Biochemist: The site on this 6,7-dimethyl-8-ribityllumazine synthase, from the Parcubacteria group, mixes greasy leucines, valines and methionines with charged side chains. How does an 87-residue minibinder cover the former while accommodating the latter?

The target is MLKKQYQDIIPQTSATFRESKIGVVVGLFNRELTESLEKKCIATLKNAGISEDSITVAHVPGAFEIPLACQRLAQTKKYNALIALGVIIKGDTYHFELIANECARGVMDVMLKHDAPIVFEVLAGSREDMEKRCGDDEYNKGIEAANVALLLLKELPNLL

The starting binder is GEEVLEERIVDISSDVTVIVLSKHFLITLRRVGEDTFQPFLVIVMDDGTMHGFPAKRLRAGKNRLRFENYIVEVLDSKTARVRRVKR

The predicted pose of the binder on its target:
């Protein structure tokens, strides 16, 4: 179950989180869904002890613009982790696969170039799947993205 | 220091080696030199979603990677040691 998985791998609260700075890049395409991801992501970070003042949110038109925004934030060296949130629905554009693949590759390139951890939650699939993953419940992928970022904040000294 | 609960030796002769740590955690090692590897931590969710992150390069006899209660160390160009330690 998604809820059990989160509790098995994600630290609850840590003093480390109080001093951490997180950047969140959110695509505006399919805004109803991406707003849901964003709200749940930010709430989860705050509940774990990340200060609201330590969370920076940047909005971009769509998934294709996410890698550049991530690069701009990574270049500042201000953030301990970044989170990329987006939704690409099959059928909204016949360039669906191109956009999804270039976004994923671009974000990986930013991570490697800047030695910057970026949680990638740019979702791609059917509208039905996206509505389930962006719902107002514990299965929202914004919650998962936040919890993965929190795990990385705890483990980063050992990884890097 | 640490109490070792489990240990295994992994053949890393290939250009890419996958080390399964647990249900949710695996590490890939990509060879980038004779004795040097680029590790990636991969977190696997129950629905199959994967989150991958690069970690510090591992060089034989020089350093090791720690994630959770696992330690991964490259011993030579063909061999790595994976330990699970007590938390």
């Amino acid at each position: 179950m998604l809820k059990k998985q989160y509790q098995d791998i994600i630290p609850q609260t840590s003093a480390t989180f109080r001093e951490s700075k997180i950047g969140v890049v959110v695509g505006l395409f399919n805004r109803e869904l991406t707003e849901s991801l964003e709200k749940k992501c930010i709430a989860t970070l705050k509940n774990a002890g990340i200060s609201e003042d330590s969370i920076t949110v940047a909005h971009v038109p769509g998934a294709f613009e996410i890698p550049l925004a991530c690069q701009r934030l990574a270049q500042t060296k201000k953030y301990n982790a970044l989170i990329a949130l987006g939704v690409i629905i099959k059928g909204d554009t016949y360039h669906f696969e191109l956009i999804a693949n270039e976004c994923a590759r671009g974000v990986m390139d930013v991570m490697l170039k800047h030695d910057a951890p970026i949680v990638f939650e740019v979702l791609a699939g059917s509208r039905e799947d996206m509505e389930k993953r962006c719902g107002d419940d514990e299965y929202n992928k914004g919650i998962e993205a936040a919890n993965v970022a929190l795990l990385l904040l705890k483990e980063l000294p050992n990884l890097l | 220091g640490e109490e070792v609960l489990e240990e295994r030796i992994v053949d890393i002769s290939s250009d890419v080696t996958v080390i399964v740590l647990s249900k949710h955690f695996l590490i890939t090692l990509r060879r980038v030199g004779e004795d040097t590897f680029q590790p990636f931590l991969v977190i696997v969710m129950d629905d199959g979603t994967m989150h991958g992150f690069p970690a510090k390069r591992l060089r034989a006899g020089k350093n090791r990677l720690r994630f959770e209660n696992y330690i991964v160390e490259v011993l030579d160009s063909k061999t790595a040691r994976v330990r699970r330690v007590k938390r």

Structural biologist: We can ask that variant by variant. Every structure and binding effect here is computed, not measured.

Biochemist: Binder Leu41 grazes target Leu159. Does p.Leu41Ile increase predicted binding, decrease it or leave it unchanged?

Structural biologist: Essentially unchanged. Ile41 rests against Leu159, but swapping similar hydrocarbons seems to add little. The starting design remains the current lead.

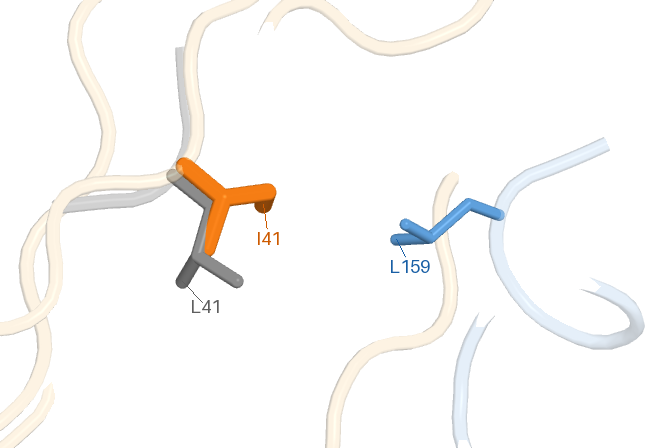
The p.Leu41Ile site beside target Leu159, with the old side chain gray, the new one orange and target residues blue. Only one of the repeated predictions is pictured each time, with dashes for its possible hydrogen bonds; the text follows the consensus of the predictions, so the two can differ.

Biochemist: Binder Met50 has no steady target contact. Does predicted binding rise after p.Met50Val?

Structural biologist: No, it stays about flat. Valine makes no lasting contact either, so we keep methionine.

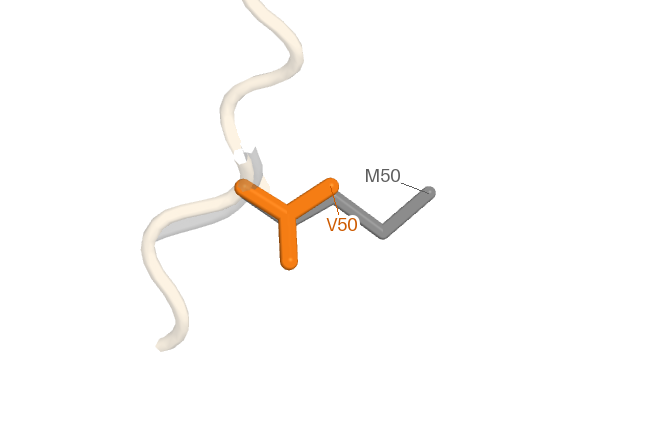
The p.Met50Val site, with no target residue close enough to draw.

Biochemist: Binder Phe53 sits against target Val119, Val148 and Leu152. Does p.Phe53Tyr favour or disfavour the modelled complex?

Structural biologist: It strongly disfavours it, leaving no reliable docking. The added hydroxyl probably lacks room or a polar partner in this greasy pocket. Phenylalanine stays.

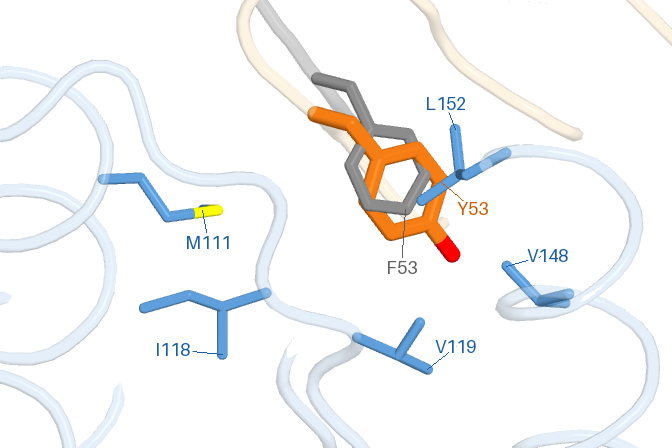
The p.Phe53Tyr site with target Met111, Ile118, Val119, Val148 and Leu152.

Biochemist: Binder Arg66 touches target Asn158. How would you classify predicted binding after p.Arg66Lys?

Structural biologist: About unchanged, so arginine stays. Lysine keeps that contact and forms a backbone-to-backbone hydrogen bond with Asn158, which needs no particular side chain.

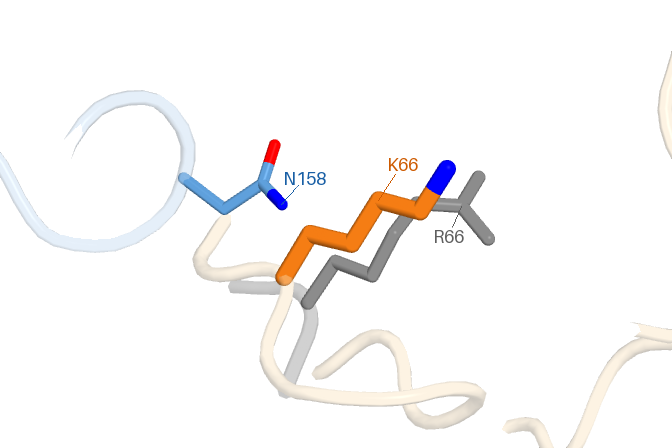
The p.Arg66Lys site beside target Asn158.

Biochemist: Binder Met45 lies against target Gln5, Ile9 and Glu144. Does p.Met45Asn raise predicted binding?

Structural biologist: No, it falls sharply, and the binder's placement becomes uncertain. A short polar amide probably cannot replace methionine's flexible, nonpolar reach. We keep methionine.

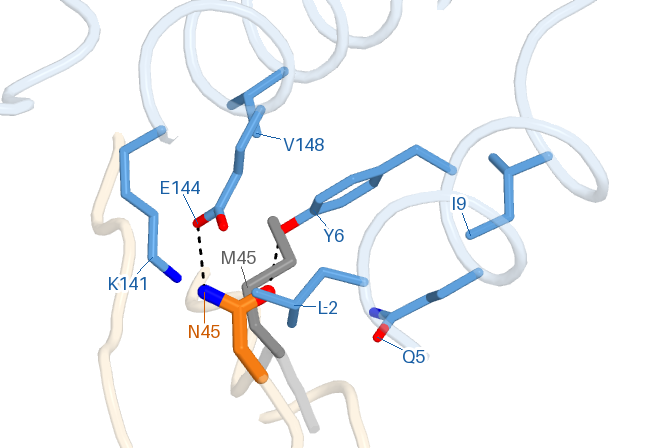
The p.Met45Asn site with target residues including Gln5, Ile9 and Glu144.

Biochemist: Binder Lys56 touches target Leu160 and shares a backbone hydrogen bond with Leu159. Is the modelled complex favoured by p.Lys56Leu?

Structural biologist: It is largely unaffected. Leucine still meets Leu160 but loses the hydrogen bond, perhaps an even trade. Lysine stays.

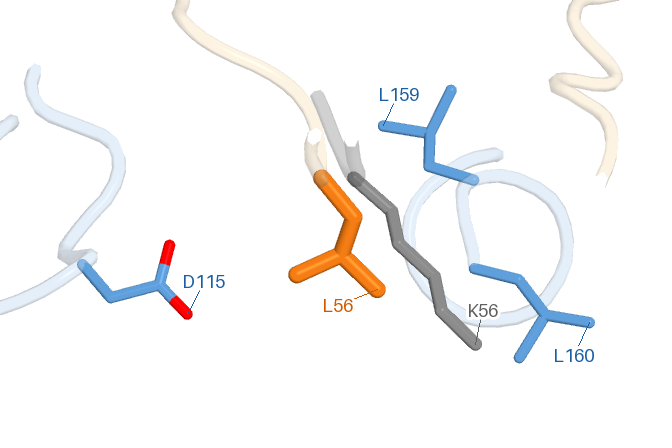
The p.Lys56Leu site with target Asp115, Leu159 and Leu160.

Biochemist: Binder Phe40 contacts target Met108 and Leu112, while binder Pro54 contacts Met111 and Leu112. Classify the predicted effect of p.Phe40Tyr + p.Pro54Tyr.

Structural biologist: Decreased binding, with no dependable arrangement, so we drop both. The tyrosines may crowd this nonpolar helix surface, but neither can be blamed individually.

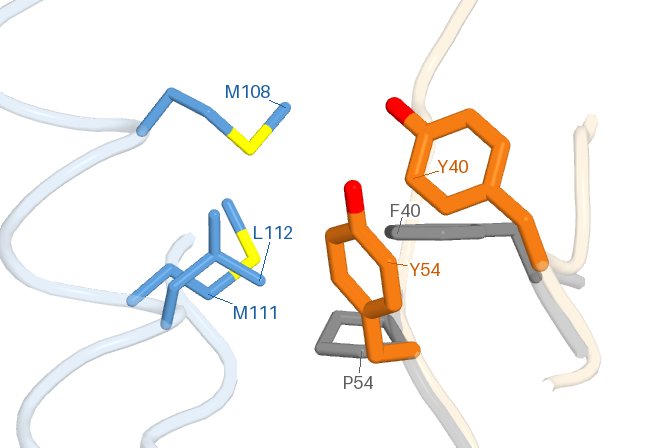
The p.Phe40Tyr + p.Pro54Tyr sites with target Met108, Met111 and Leu112.

Biochemist: Binder Glu68 hydrogen-bonds through its backbone to target Glu155, bringing like charges together. Does predicted binding rise with p.Glu68Asn?

Structural biologist: No, it stays roughly level. Asparagine preserves the bond and removes the repulsion, apparently too little to matter. Glutamate remains.

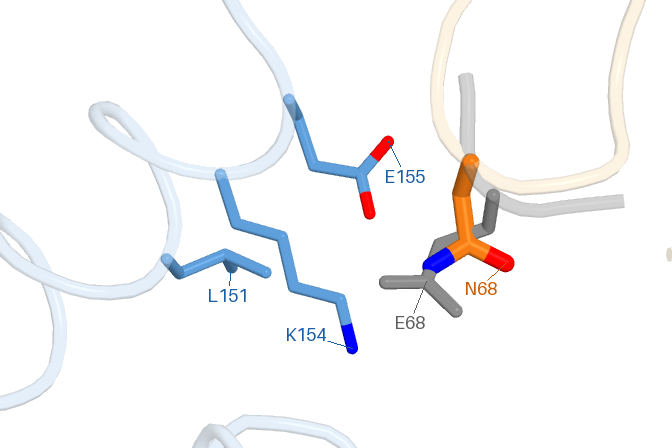
The p.Glu68Asn site with target Leu151, Lys154 and Glu155.

Biochemist: Binder Ala55, in a loop, touches target Leu159. Is complex formation favoured or disfavoured by p.Ala55Ile?

Structural biologist: Favoured, in the prediction. Isoleucine also meets Leu159, probably burying more nonpolar surface, and binder Pro54 now reaches target Met108. This becomes the current lead.

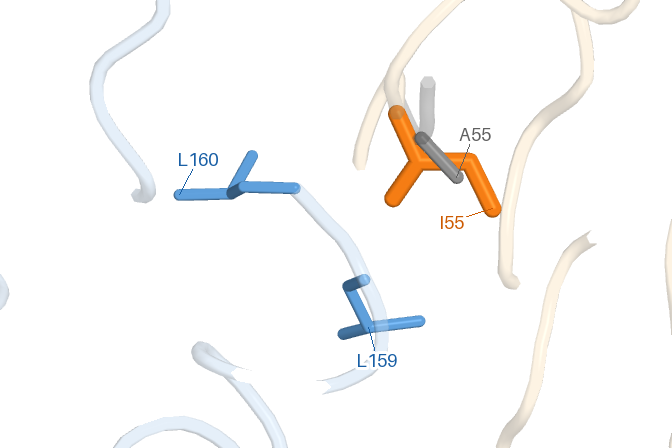
The p.Ala55Ile site with target Leu159 and Leu160.

Biochemist: Binder Gly52 only brushes target Met108 and Met111. Is predicted binding increased, decreased or unchanged by p.Gly52Val?

Structural biologist: Increased. Valine settles against Met108, plausibly filling a gap, and its branched shape suits a strand. The current lead now carries Val52 and Ile55.

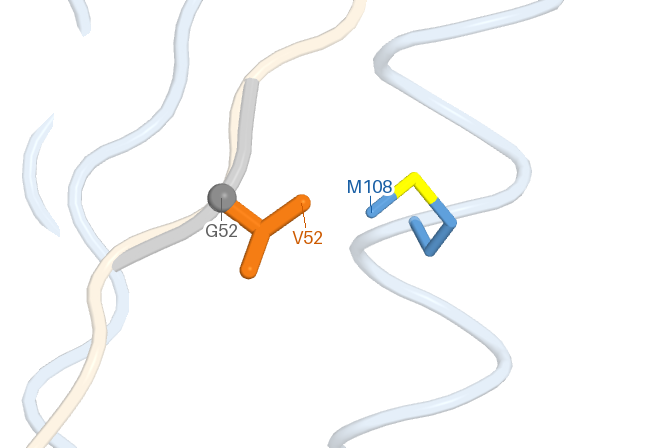
The p.Gly52Val site beside target Met108.

Biochemist: Binder Met45 still meets target Gln5, Ile9 and Glu144, and binder Leu65 meets Leu159. Does p.Met45Tyr + p.Leu65Lys raise predicted binding?

Structural biologist: No, it falls steeply, so neither is kept. Tyr45 touches Ile9, Glu144 and Val148, and Lys65 hydrogen-bonds to Leu159's backbone, but binder Phe25 and Phe40 lose target Ile9 and Leu112, respectively. Either the rigid ring or the new charge could disturb the fit.

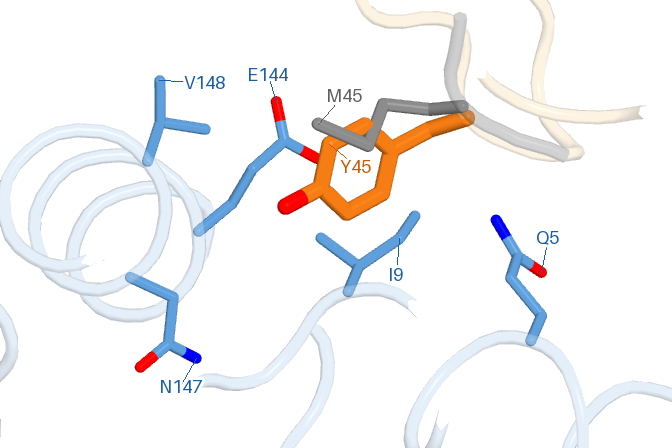
The p.Met45Tyr site with target residues including Ile9, Glu144 and Val148.

Biochemist: Binder Arg87, the terminal residue, has no persistent target contact. Does p.Arg87Tyr favour or disfavour the modelled complex?

Structural biologist: Neither, appreciably. Tyrosine finds no steady partner, and arginine stays.

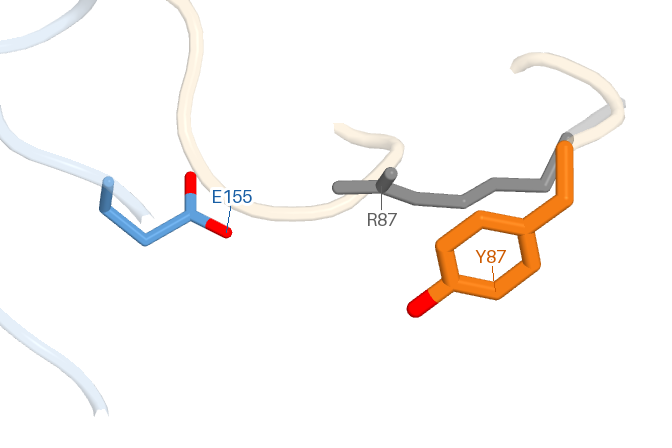
The p.Arg87Tyr site near target Glu155.

Biochemist: Binder His24 now touches target Asp8 and Ile9, hydrogen-bonding to Asp8. How does p.His24Pro affect predicted binding?

Structural biologist: It is about unchanged. Proline keeps Ile9 and loses Asp8, while polar contacts elsewhere, including binder Asp47 with target Arg133, may compensate. Histidine stays.

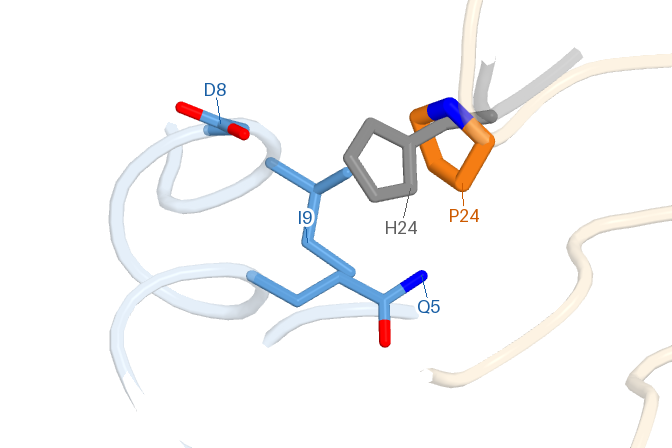
The p.His24Pro site with target Gln5, Asp8 and Ile9.

Biochemist: Back to the unengaged binder Arg87: does predicted binding rise after p.Arg87Asn?

Structural biologist: No, it stays about flat. Asparagine is equally unengaged, suggesting this terminus contributes little here. We retain arginine.

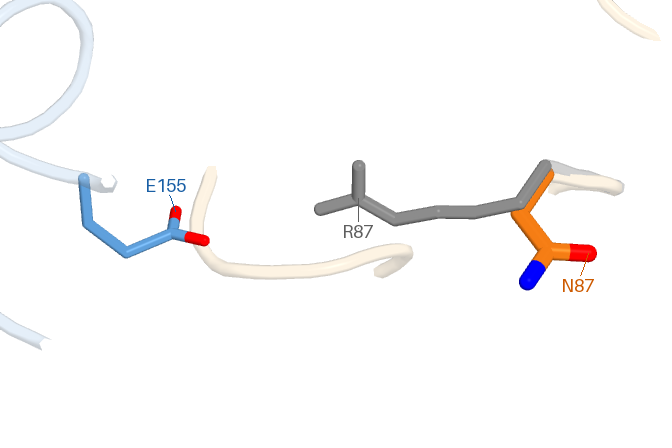
The p.Arg87Asn site near target Glu155.

Biochemist: Binder Lys23 has no steady target contact, and binder Glu68 keeps its backbone bond and like-charge encounter with target Glu155. Is the modelled complex favoured by p.Lys23Glu + p.Glu68Met?

Structural biologist: Favoured, and both join the current lead. Glu23 stays unengaged, while Met68 lies against Glu155. Binder Leu41 and Ile55 now meet target Pro157, Ile55 leaving Leu159, and binder Lys56 forms a salt bridge with target Asp115. Methionine's nonpolar contact may help where asparagine's neutrality did not, but neither mutation is isolated.

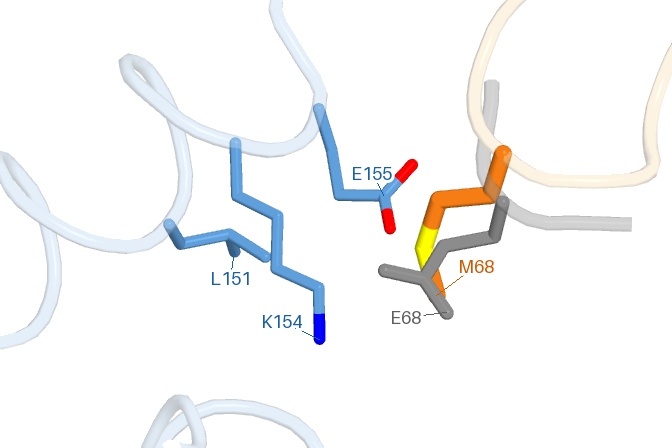
The p.Glu68Met site with target Leu151, Lys154 and Glu155.

Biochemist: In this lead, binder His24 contacts target Tyr6 and Ile9. Classify predicted binding for p.His24Pro here.

Structural biologist: Practically unchanged. Proline retains only Tyr6, suggesting this loop position tolerates altered contacts. Histidine remains.

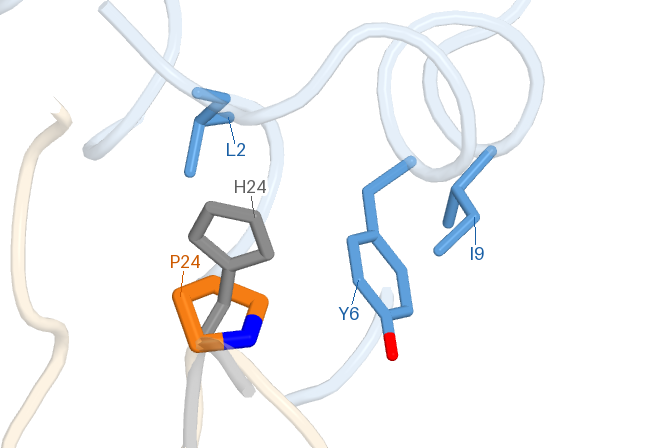
The p.His24Pro site with target Leu2, Tyr6 and Ile9.

Biochemist: Binder Leu65 now just skims target Pro157, Asn158 and Leu159. Does p.Leu65Ala raise predicted binding?

Structural biologist: No, it falls. Alanine makes no steady contact, binder Leu41 and Ile55 lose Pro157, and the Lys56 salt bridge disappears. Leucine probably supports its neighbours, so it stays.

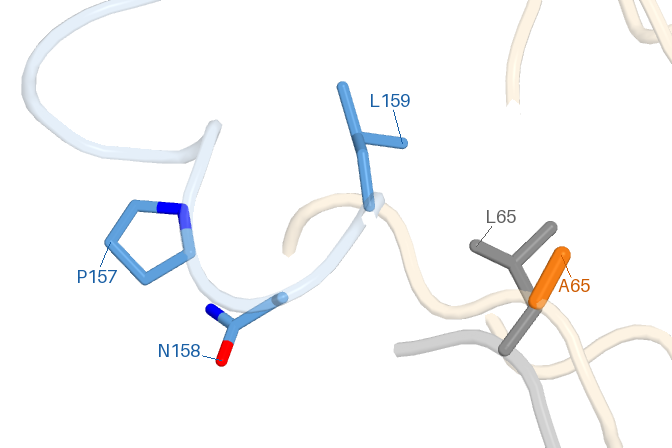
The p.Leu65Ala site with target Pro157, Asn158 and Leu159.

Biochemist: Which design comes out best overall?

Structural biologist: The one carrying p.Lys23Glu + p.Gly52Val + p.Ala55Ile + p.Glu68Met. Its predicted binding far exceeds the starting design's, with a confidently modelled interface.

Its sequence is GEEVLEERIVDISSDVTVIVLSEHFLITLRRVGEDTFQPFLVIVMDDGTMHVFPIKRLRAGKNRLRFMNYIVEVLDSKTARVRRVKR

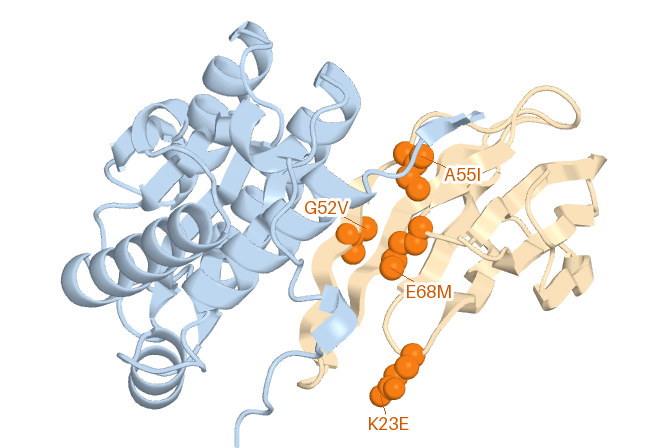
The final complex, with the target pale blue, the binder pale orange and side chains differing from the start as orange spheres.

Biochemist: So what does this target want from a binder?

Structural biologist: The predictions favour a nonpolar centre: binder Phe53 against target Val119, Val148 and Leu152, flexible Met45 against Ile9 and Val148, and Phe40 and Pro54 along the Met108 helix. They favour branched hydrocarbons at binder positions 52 and 55, meeting target Met108 and Pro157, with Leu65 as likely support. Binder Met68 against target Glu155 is favoured only as tested, together with Glu23.

Around that centre, the model pairs binder Asp47 with target Arg133 and Lys141, His51 with Glu121 and Glu144, and Lys56 with Asp115, though these pairings' individual worth is unestablished. The predictions argue against a hydroxyl on binder Phe53, a short polar residue at 45, trimming Leu65, and the paired substitutions at 40 and 54 or 45 and 65.